Designing a minibinder against a SegE-like GIY-YIG protein

The target is a putative endonuclease, a SegE-like GIY-YIG domain-containing protein. Its site consists of a largely hydrophobic helix face, the loop that follows it, and a nearby helix bearing basic side chains. Every structure and outcome described here comes from computational prediction, and none has been measured.

The target sequence, which may be one domain of the protein, is: MNEWQYSPDWSEDELLDGSSVGFVYLFQFEDGYYIGVKQIWKGVKDCTKLTGAEKENGWRGYKTSSKKVQSMIDSGLNYTRTILWGFETMTEANYVESFLILTHSLAENILNKAMMTKCRIPNNTQKRKLKGIIRTIEEWLGNM

The starting design is a helical minibinder of 94 residues: SQSAADEARYRELFFQLADTDLSEAQIIEVLQQIVAILAENNPEFFDAYVEQVAREGHSVFEVVQNLFDEAGDISGKFSGLKTPEDNRDFLARQ

Backbone model:
Amino acid sequence: MNEWQYSPDWSEDELLDGSSVGFVYLFQFEDGYYIGVKQIWKGVKDCTKLTGAEKENGWRGYKTSSKKVQSMIDSGLNYTRTILWGFETMTEANYVESFLILTHSLAENILNKAMMTKCRIPNNTQKRKLKGIIRTIEEWLGNM
Amino acid sequence: SQSAADEARYRELFFQLADTDLSEAQIIEVLQQIVAILAENNPEFFDAYVEQVAREGHSVFEVVQNLFDEAGDISGKFSGLKTPEDNRDFLARQ
């Protein structure tokens, strides 16, 4: 299992400093890529609820929820996996994942087949913050 | 195929939708174009997406709109579009 890479300005220390409960990530293969989201701490969807006693949610070896991507990894295809951004709430993480999957849904090499989006959406102030984060992520994706 | 040109047009529509200067009518028009392009160019993704959001009581139009803020109260305009066929029939009438 390849180690997690991190986008600029992120590291494992920053991901685990109590400011994040989930992250959006990228798996990249020669012929395709997959965008996903992962919760860091079991049962905690808001960083203000962290106590310091939480158990990790198996994120270190995570292979996505996609059986196709899991099969590609298990067959030995070369890949990288990158944590793009950590989020204070799972609502924010899910919003950013959905936005990225939709804007990339026509890309020839996108491996995502569908996603779920709850109707629960961030408030207008949070949306403005998240649009800035999305622009930063899109810039990094264009340079990768 | 011409996926690169279609992808560029599709993403441009997301830029237009993200612009807060659009009227409600313009937002609805852009949403209809986005959803039509998705349905035509990636029908497998579209079908799965429609079905998934419908299980939560929503339309694809509502979910896409909510990703980009404001169109006032547009959720009711699309509430009956629960299946891929309903969505394709609606889009064909536009």

All target residues discussed are numbered 95 or higher, so lower numbers belong to the binder. Initially, the binder's first helix lies along target L102 to A107, its second touches L106, its third reaches the loop around K113 and M115, and its fourth covers Y95 to L102. Each candidate carries one mutation and is compared with the incumbent, the best design so far.

The first candidate carries L38→I in the second helix, where leucine only grazes target S105 and L106. The mutation is predicted to weaken binding, and the starting design stays. Isoleucine brushes the same residues and L102, while binder R11 loses its salt bridge to target E138. Branching next to the backbone may fit this helix less well.

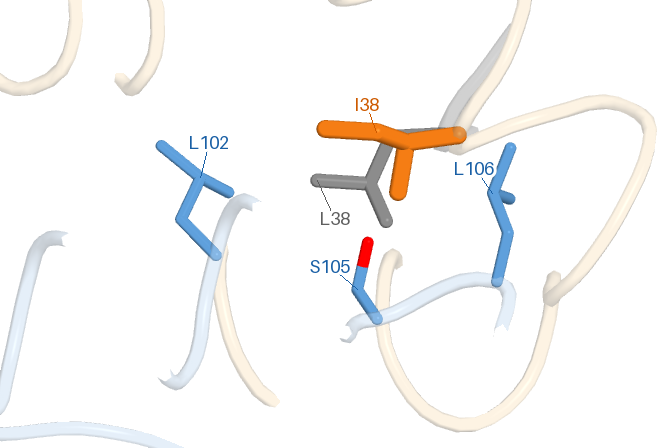
L38→I near target L102, S105 and L106, with the old side chain gray, the new one orange and target residues blue. Dashes in these pictures mark polar contacts in a single prediction; the text counts only contacts that most of the models share.

Y49→F removes the hydroxyl from a third-helix tyrosine resting against target L102 and M115. This is predicted to improve binding, and the candidate becomes the incumbent. Phenylalanine keeps the contact with M115 and gives up L102, which binder V64 now meets. These nonpolar surroundings probably suit a side chain with no polar group to bury.

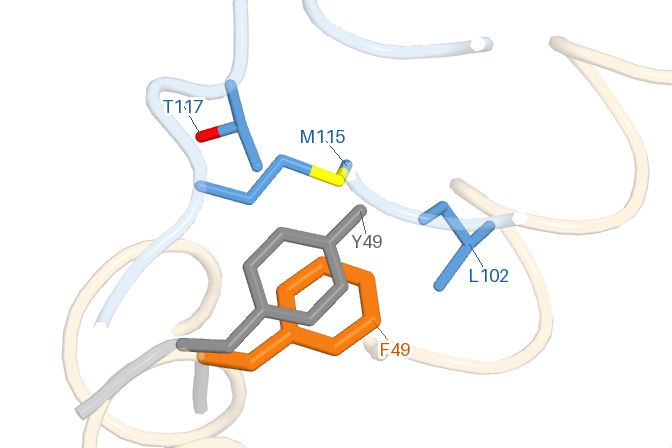
Y49→F beside target L102, M115 and T117.

In the first helix, A18→M lengthens a residue that scarcely reaches target K131. Predicted binding is essentially unchanged, and alanine stays. Methionine lies against target F99 and K131, and the backbone of binder F68 gains a hydrogen bond to K127. The added contact may only repay the cost of ordering a flexible side chain.

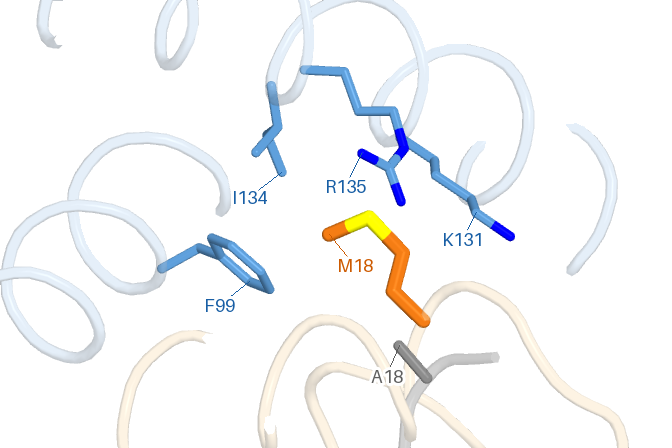
A18→M with target F99, K131, I134 and R135.

F45→L replaces a third-helix ring nestled among target I101, S105, K113, A114 and M115. The mutation is predicted to impair binding severely and is discarded. Leucine retains only the contact with S105. The ring appears to span the gap between the target's helix and loop, which the smaller side chain cannot do.

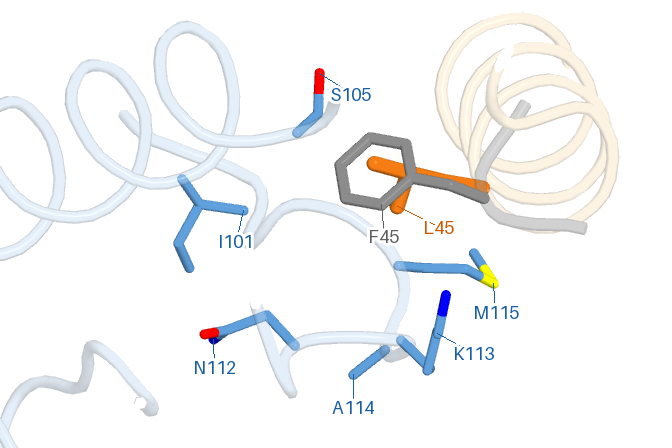
F45→L among target I101, S105 and N112 to M115.

F15→Y adds a hydroxyl to a first-helix residue that has no persistent contact with the target. Binding is predicted to stay about the same, so the incumbent stands. Tyrosine finds no lasting partner either, which probably explains the indifference. Elsewhere, binder Q52 loses a hydrogen bond to the backbone of target M115.

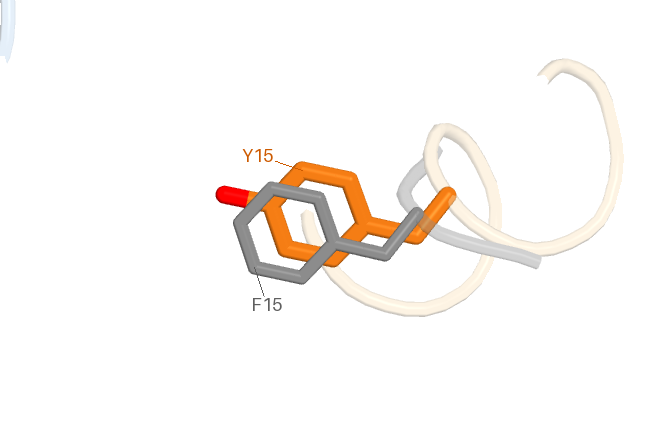
F15→Y, with no target residue close enough to draw.

In the loop after the fourth helix, D69→T replaces an aspartate in glancing contact with target K127. It is predicted to boost binding greatly, and T69 joins F49 in the incumbent. The backbone of T69 hydrogen-bonds to K127. Binder F49 and F68 now meet target L102 in place of V64, and binder E70 settles against N124. Since the new bond uses the main chain, threonine probably acts by reshaping the loop and seating its neighbors better.

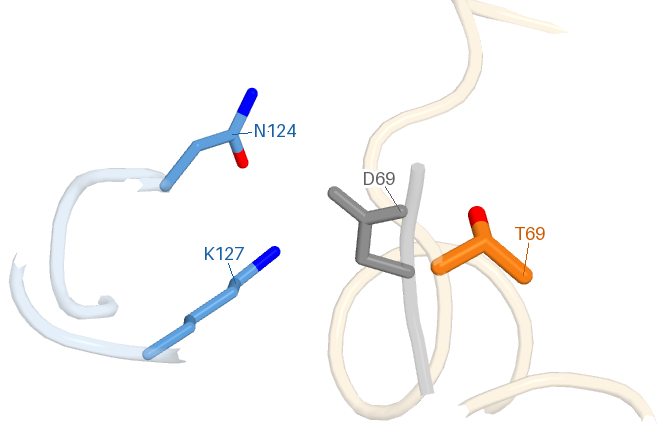
D69→T next to target N124 and K127.

L38→N puts an amide where leucine lightly touches target S105 and L106. This is predicted to diminish binding sharply, and leucine is kept. Asparagine does hydrogen-bond to S105, and binder E56 gains contact with target K118, including a bond to its backbone. Taken with the isoleucine result, this suggests that leucine's shape and hydrophobicity support the binder's own packing in a way that new polar contacts cannot replace.

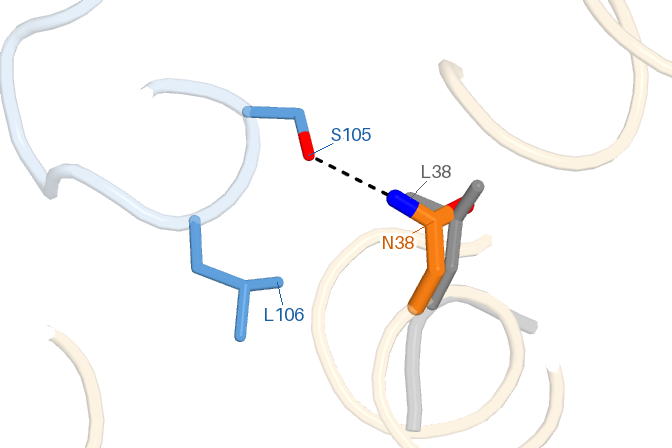
L38→N near target S105 and L106.

F49→L exchanges the ring lying against target L102 and M115 for an aliphatic side chain. Little change in binding is predicted, and F49 remains. Leucine holds M115 but loses L102, while binder Y10 hydrogen-bonds to the L102 backbone and binder E56 engages target T117. Nonpolar character seems to matter more here than aromaticity, although those other contacts may compensate.

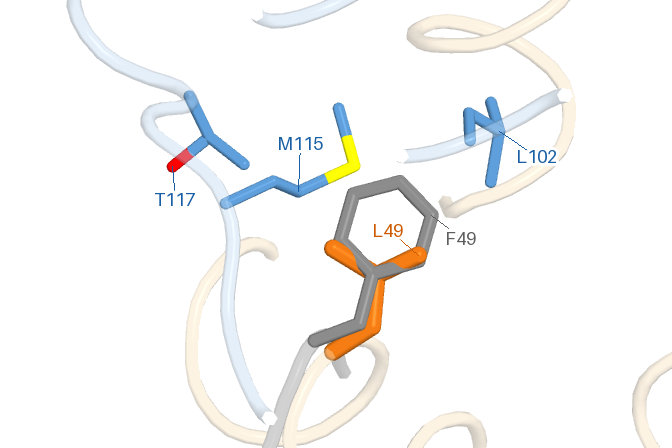
F49→L beside target L102, M115 and T117.

At the end of the fourth helix, F68→L alters a residue that covers target F99, L102 and T103. The mutation is predicted to weaken binding greatly and is dropped. Leucine packs against F99 alone, although its backbone bonds to target K131 and binder Y10 bonds to the L102 backbone. The breadth of the ring is probably needed to cover this stretch of helix.

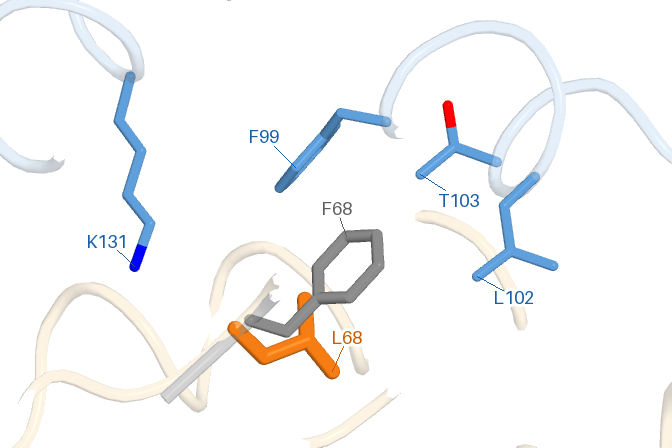
F68→L with target F99, L102, T103 and K131.

F45→M puts a flexible chain in place of the ring between target I101 and S105 on one side and K113 to M115 on the other. It is predicted to impair binding, so phenylalanine stays. Methionine touches S105, N112 and K113 but misses I101, A114 and M115. Hydrophobic length is apparently no substitute for a broad, flat surface.

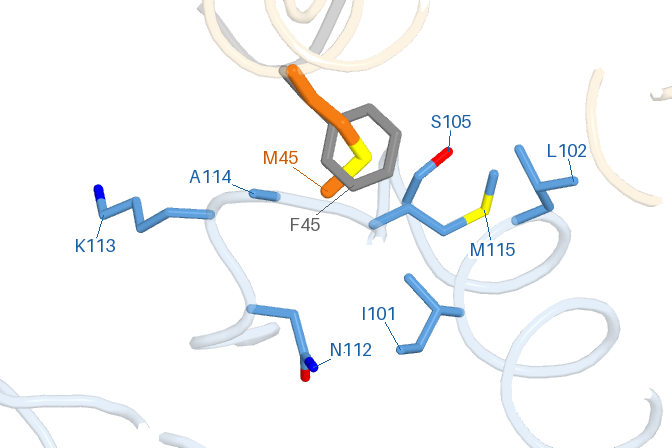
F45→M among target I101, L102, S105 and N112 to M115.

Q52→L removes a third-helix amide that hydrogen-bonds to the backbone of target M115. Predicted binding holds level, and the incumbent is retained. Leucine rests against M115 instead. Binder Y10 bonds to the L102 backbone and binder L67 reaches I121, while binder F15 loses a contact it has acquired with target F99. These exchanges seem to cancel.

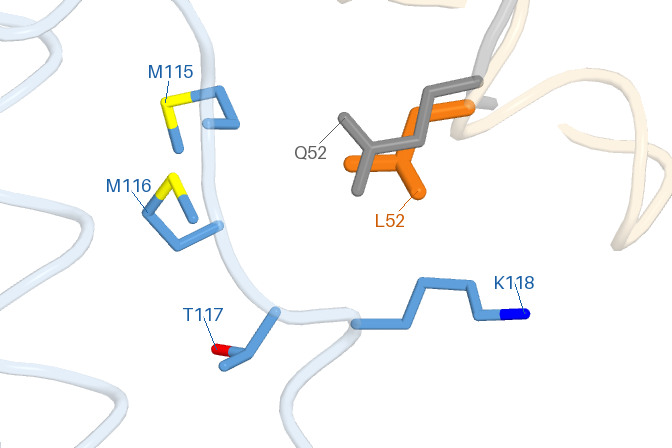
Q52→L along target M115, M116, T117 and K118.

E70→Q neutralizes a loop glutamate that touches target N124 and forms a salt bridge with R128. The change is predicted to diminish binding and is not adopted. Glutamine stays against N124, but the salt bridge disappears, as does the contact of binder F15 with target F99. Because the two side chains are similar in size, the missing charge is the likely cause.

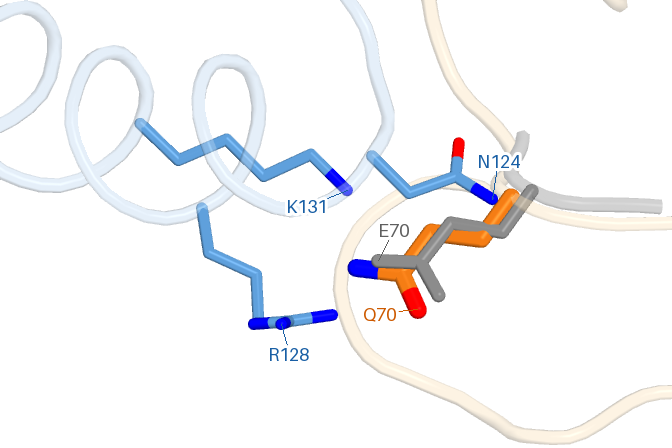
E70→Q near target N124, R128 and K131.

F15→L shrinks the first-helix ring that, in this incumbent, leans on target F99. This is predicted to strengthen binding, and L15 is carried forward with F49 and T69. Leucine itself makes no lasting target contact. Binder Y10 gains its bond to the L102 backbone, and binder Q52 shifts its hydrogen bond from the backbone of M115 to that of T117, against which it also packs. The benefit is presumably indirect, and the contacts do not settle its cause.

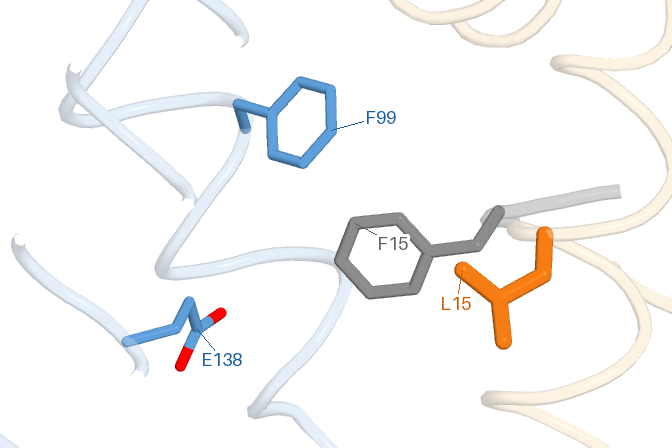
F15→L with target F99 and E138.

Y10→Q replaces a first-helix tyrosine that lies on target L106 and hydrogen-bonds to S105 and the L102 backbone. The mutation is predicted to weaken binding, leaving the incumbent in place. Glutamine keeps only the L106 contact. Binder Q52 trades its bonds to T117 for the M115 backbone, and binder V53 meets T117. Tyrosine's rigid ring probably holds its hydroxyl where the amide cannot readily reach.

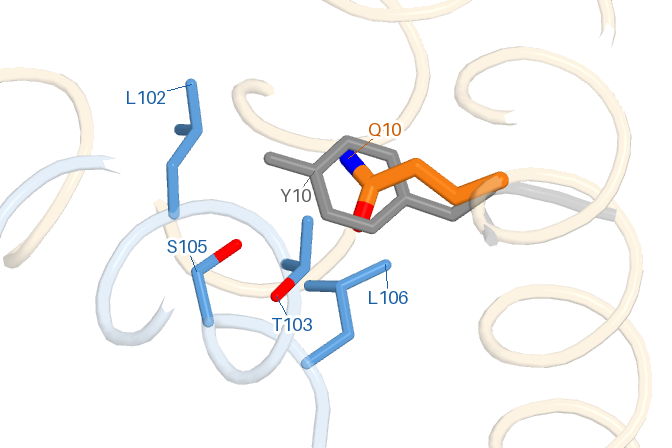
Y10→Q beside target L102, T103, S105 and L106.

In the third helix, V53→A trims a valine that just skims target T117. No appreciable change in binding is predicted, and valine stays. Alanine sits against T117, while binder Q52 loses its hydrogen bonds to that residue and its contact with M116. A closer fit at one position may offset a looser one next door.

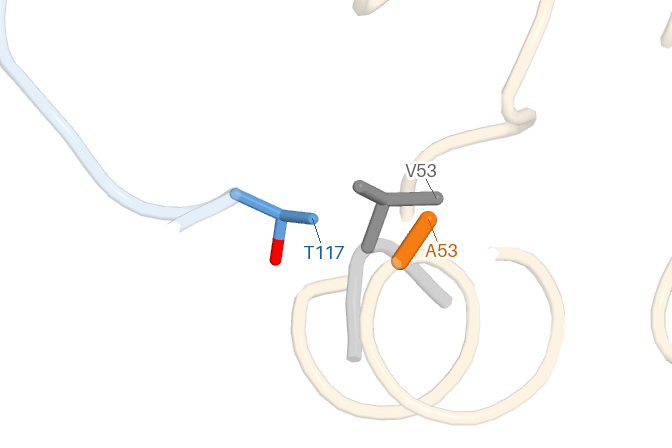
V53→A next to target T117.

A18→M is tried again, now in an incumbent whose alanine has no consistent target contact. The mutation is predicted to leave binding much as it is, and is set aside. Methionine once more reaches target F99 and K131, while binder Q52 loses its packing against T117 and its bond to that residue's backbone. In both backgrounds, filling this space seems to offer no net gain.

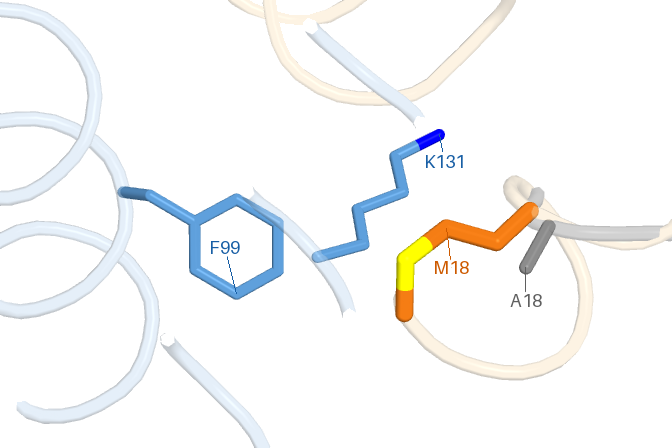
A18→M with target F99 and K131.

E7→D shortens a first-helix glutamate that lies across target L106 and A107. The predicted effect on binding is negligible, and E7 is retained. Aspartate touches only L106, and the backbone of binder F68 loses a hydrogen bond to target K131. The reach to A107 appears dispensable.

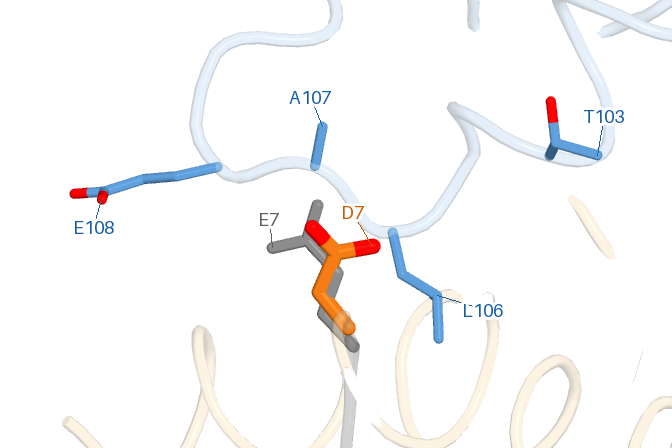
E7→D near target T103, L106, A107 and E108.

F45→T sets a small polar residue where the ring contacts target I101, S105 and K113 to M115. It is predicted to diminish binding drastically, and the incumbent stands. Threonine bonds to the K113 backbone and touches K113 and M115, but leaves I101 and S105. Binder A48 picks up A114 and binder Y10 meets T103, while Q52 loses a bond to T117. Like leucine and methionine, threonine seems unable to fill the space between helix and loop.

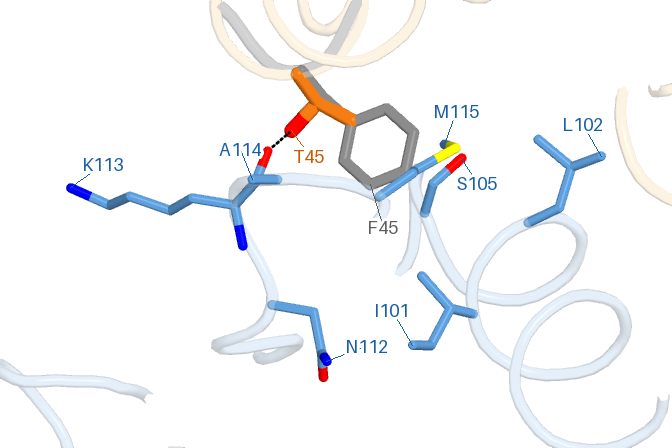
F45→T among target I101, L102, S105 and N112 to M115.

N41→S shortens a second-helix asparagine that rests on target L106. Binding is predicted to remain about equal, so asparagine stays. Serine touches L106 as well, suggesting that this contact does not depend on the amide.

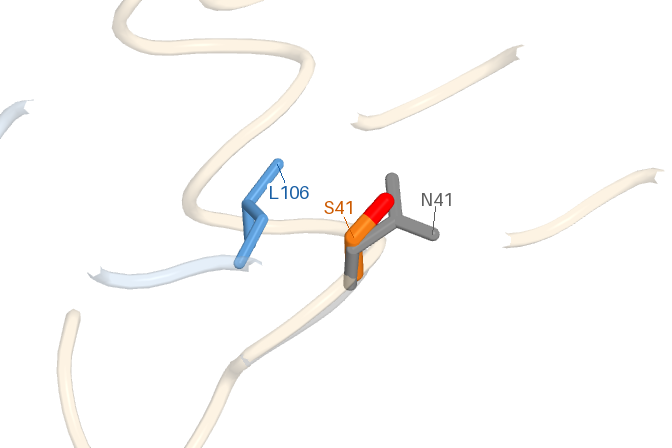
N41→S beside target L106.

The best design overall combines Y49→F, D69→T and F15→L. Together these mutations are predicted to strengthen binding greatly over the starting design, and the interface is modelled with confidence.

Its sequence is: SQSAADEARYRELFLQLADTDLSEAQIIEVLQQIVAILAENNPEFFDAFVEQVAREGHSVFEVVQNLFTEAGDISGKFSGLKTPEDNRDFLARQ

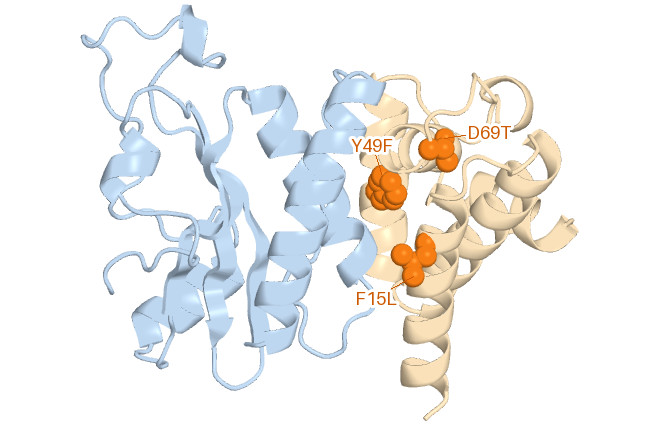
The whole final complex, with the target pale blue, the binder pale orange and the side chains changed by F15→L, Y49→F and D69→T as orange spheres.

For this target, the predictions favor a binder anchored by broad aromatic side chains. F45 bridges the target helix at I101 and S105 and the loop at K113 to M115, while F68 covers F99, L102 and T103. Y10 adds a ring against target L106 and a hydroxyl placed for S105 and the L102 backbone. Around these anchors, they favor a nonpolar residue at binder position 49 against target M115, a negative charge at 70 facing R128, and threonine at 69, whose backbone meets K127. Leucine is preferred at binder positions 15 and 38, although it makes little or no target contact there.

The predictions disfavor smaller or more flexible replacements for the aromatic anchors, a hydroxyl on the ring at 49, a neutral amide at 70, and isoleucine or asparagine at 38. Binder positions 7, 18, 41, 52 and 53 tolerate the mutations tried without gaining from them. An added hydrogen bond is no assurance of better predicted binding, especially when it comes at the expense of a well-fitted hydrophobic side chain.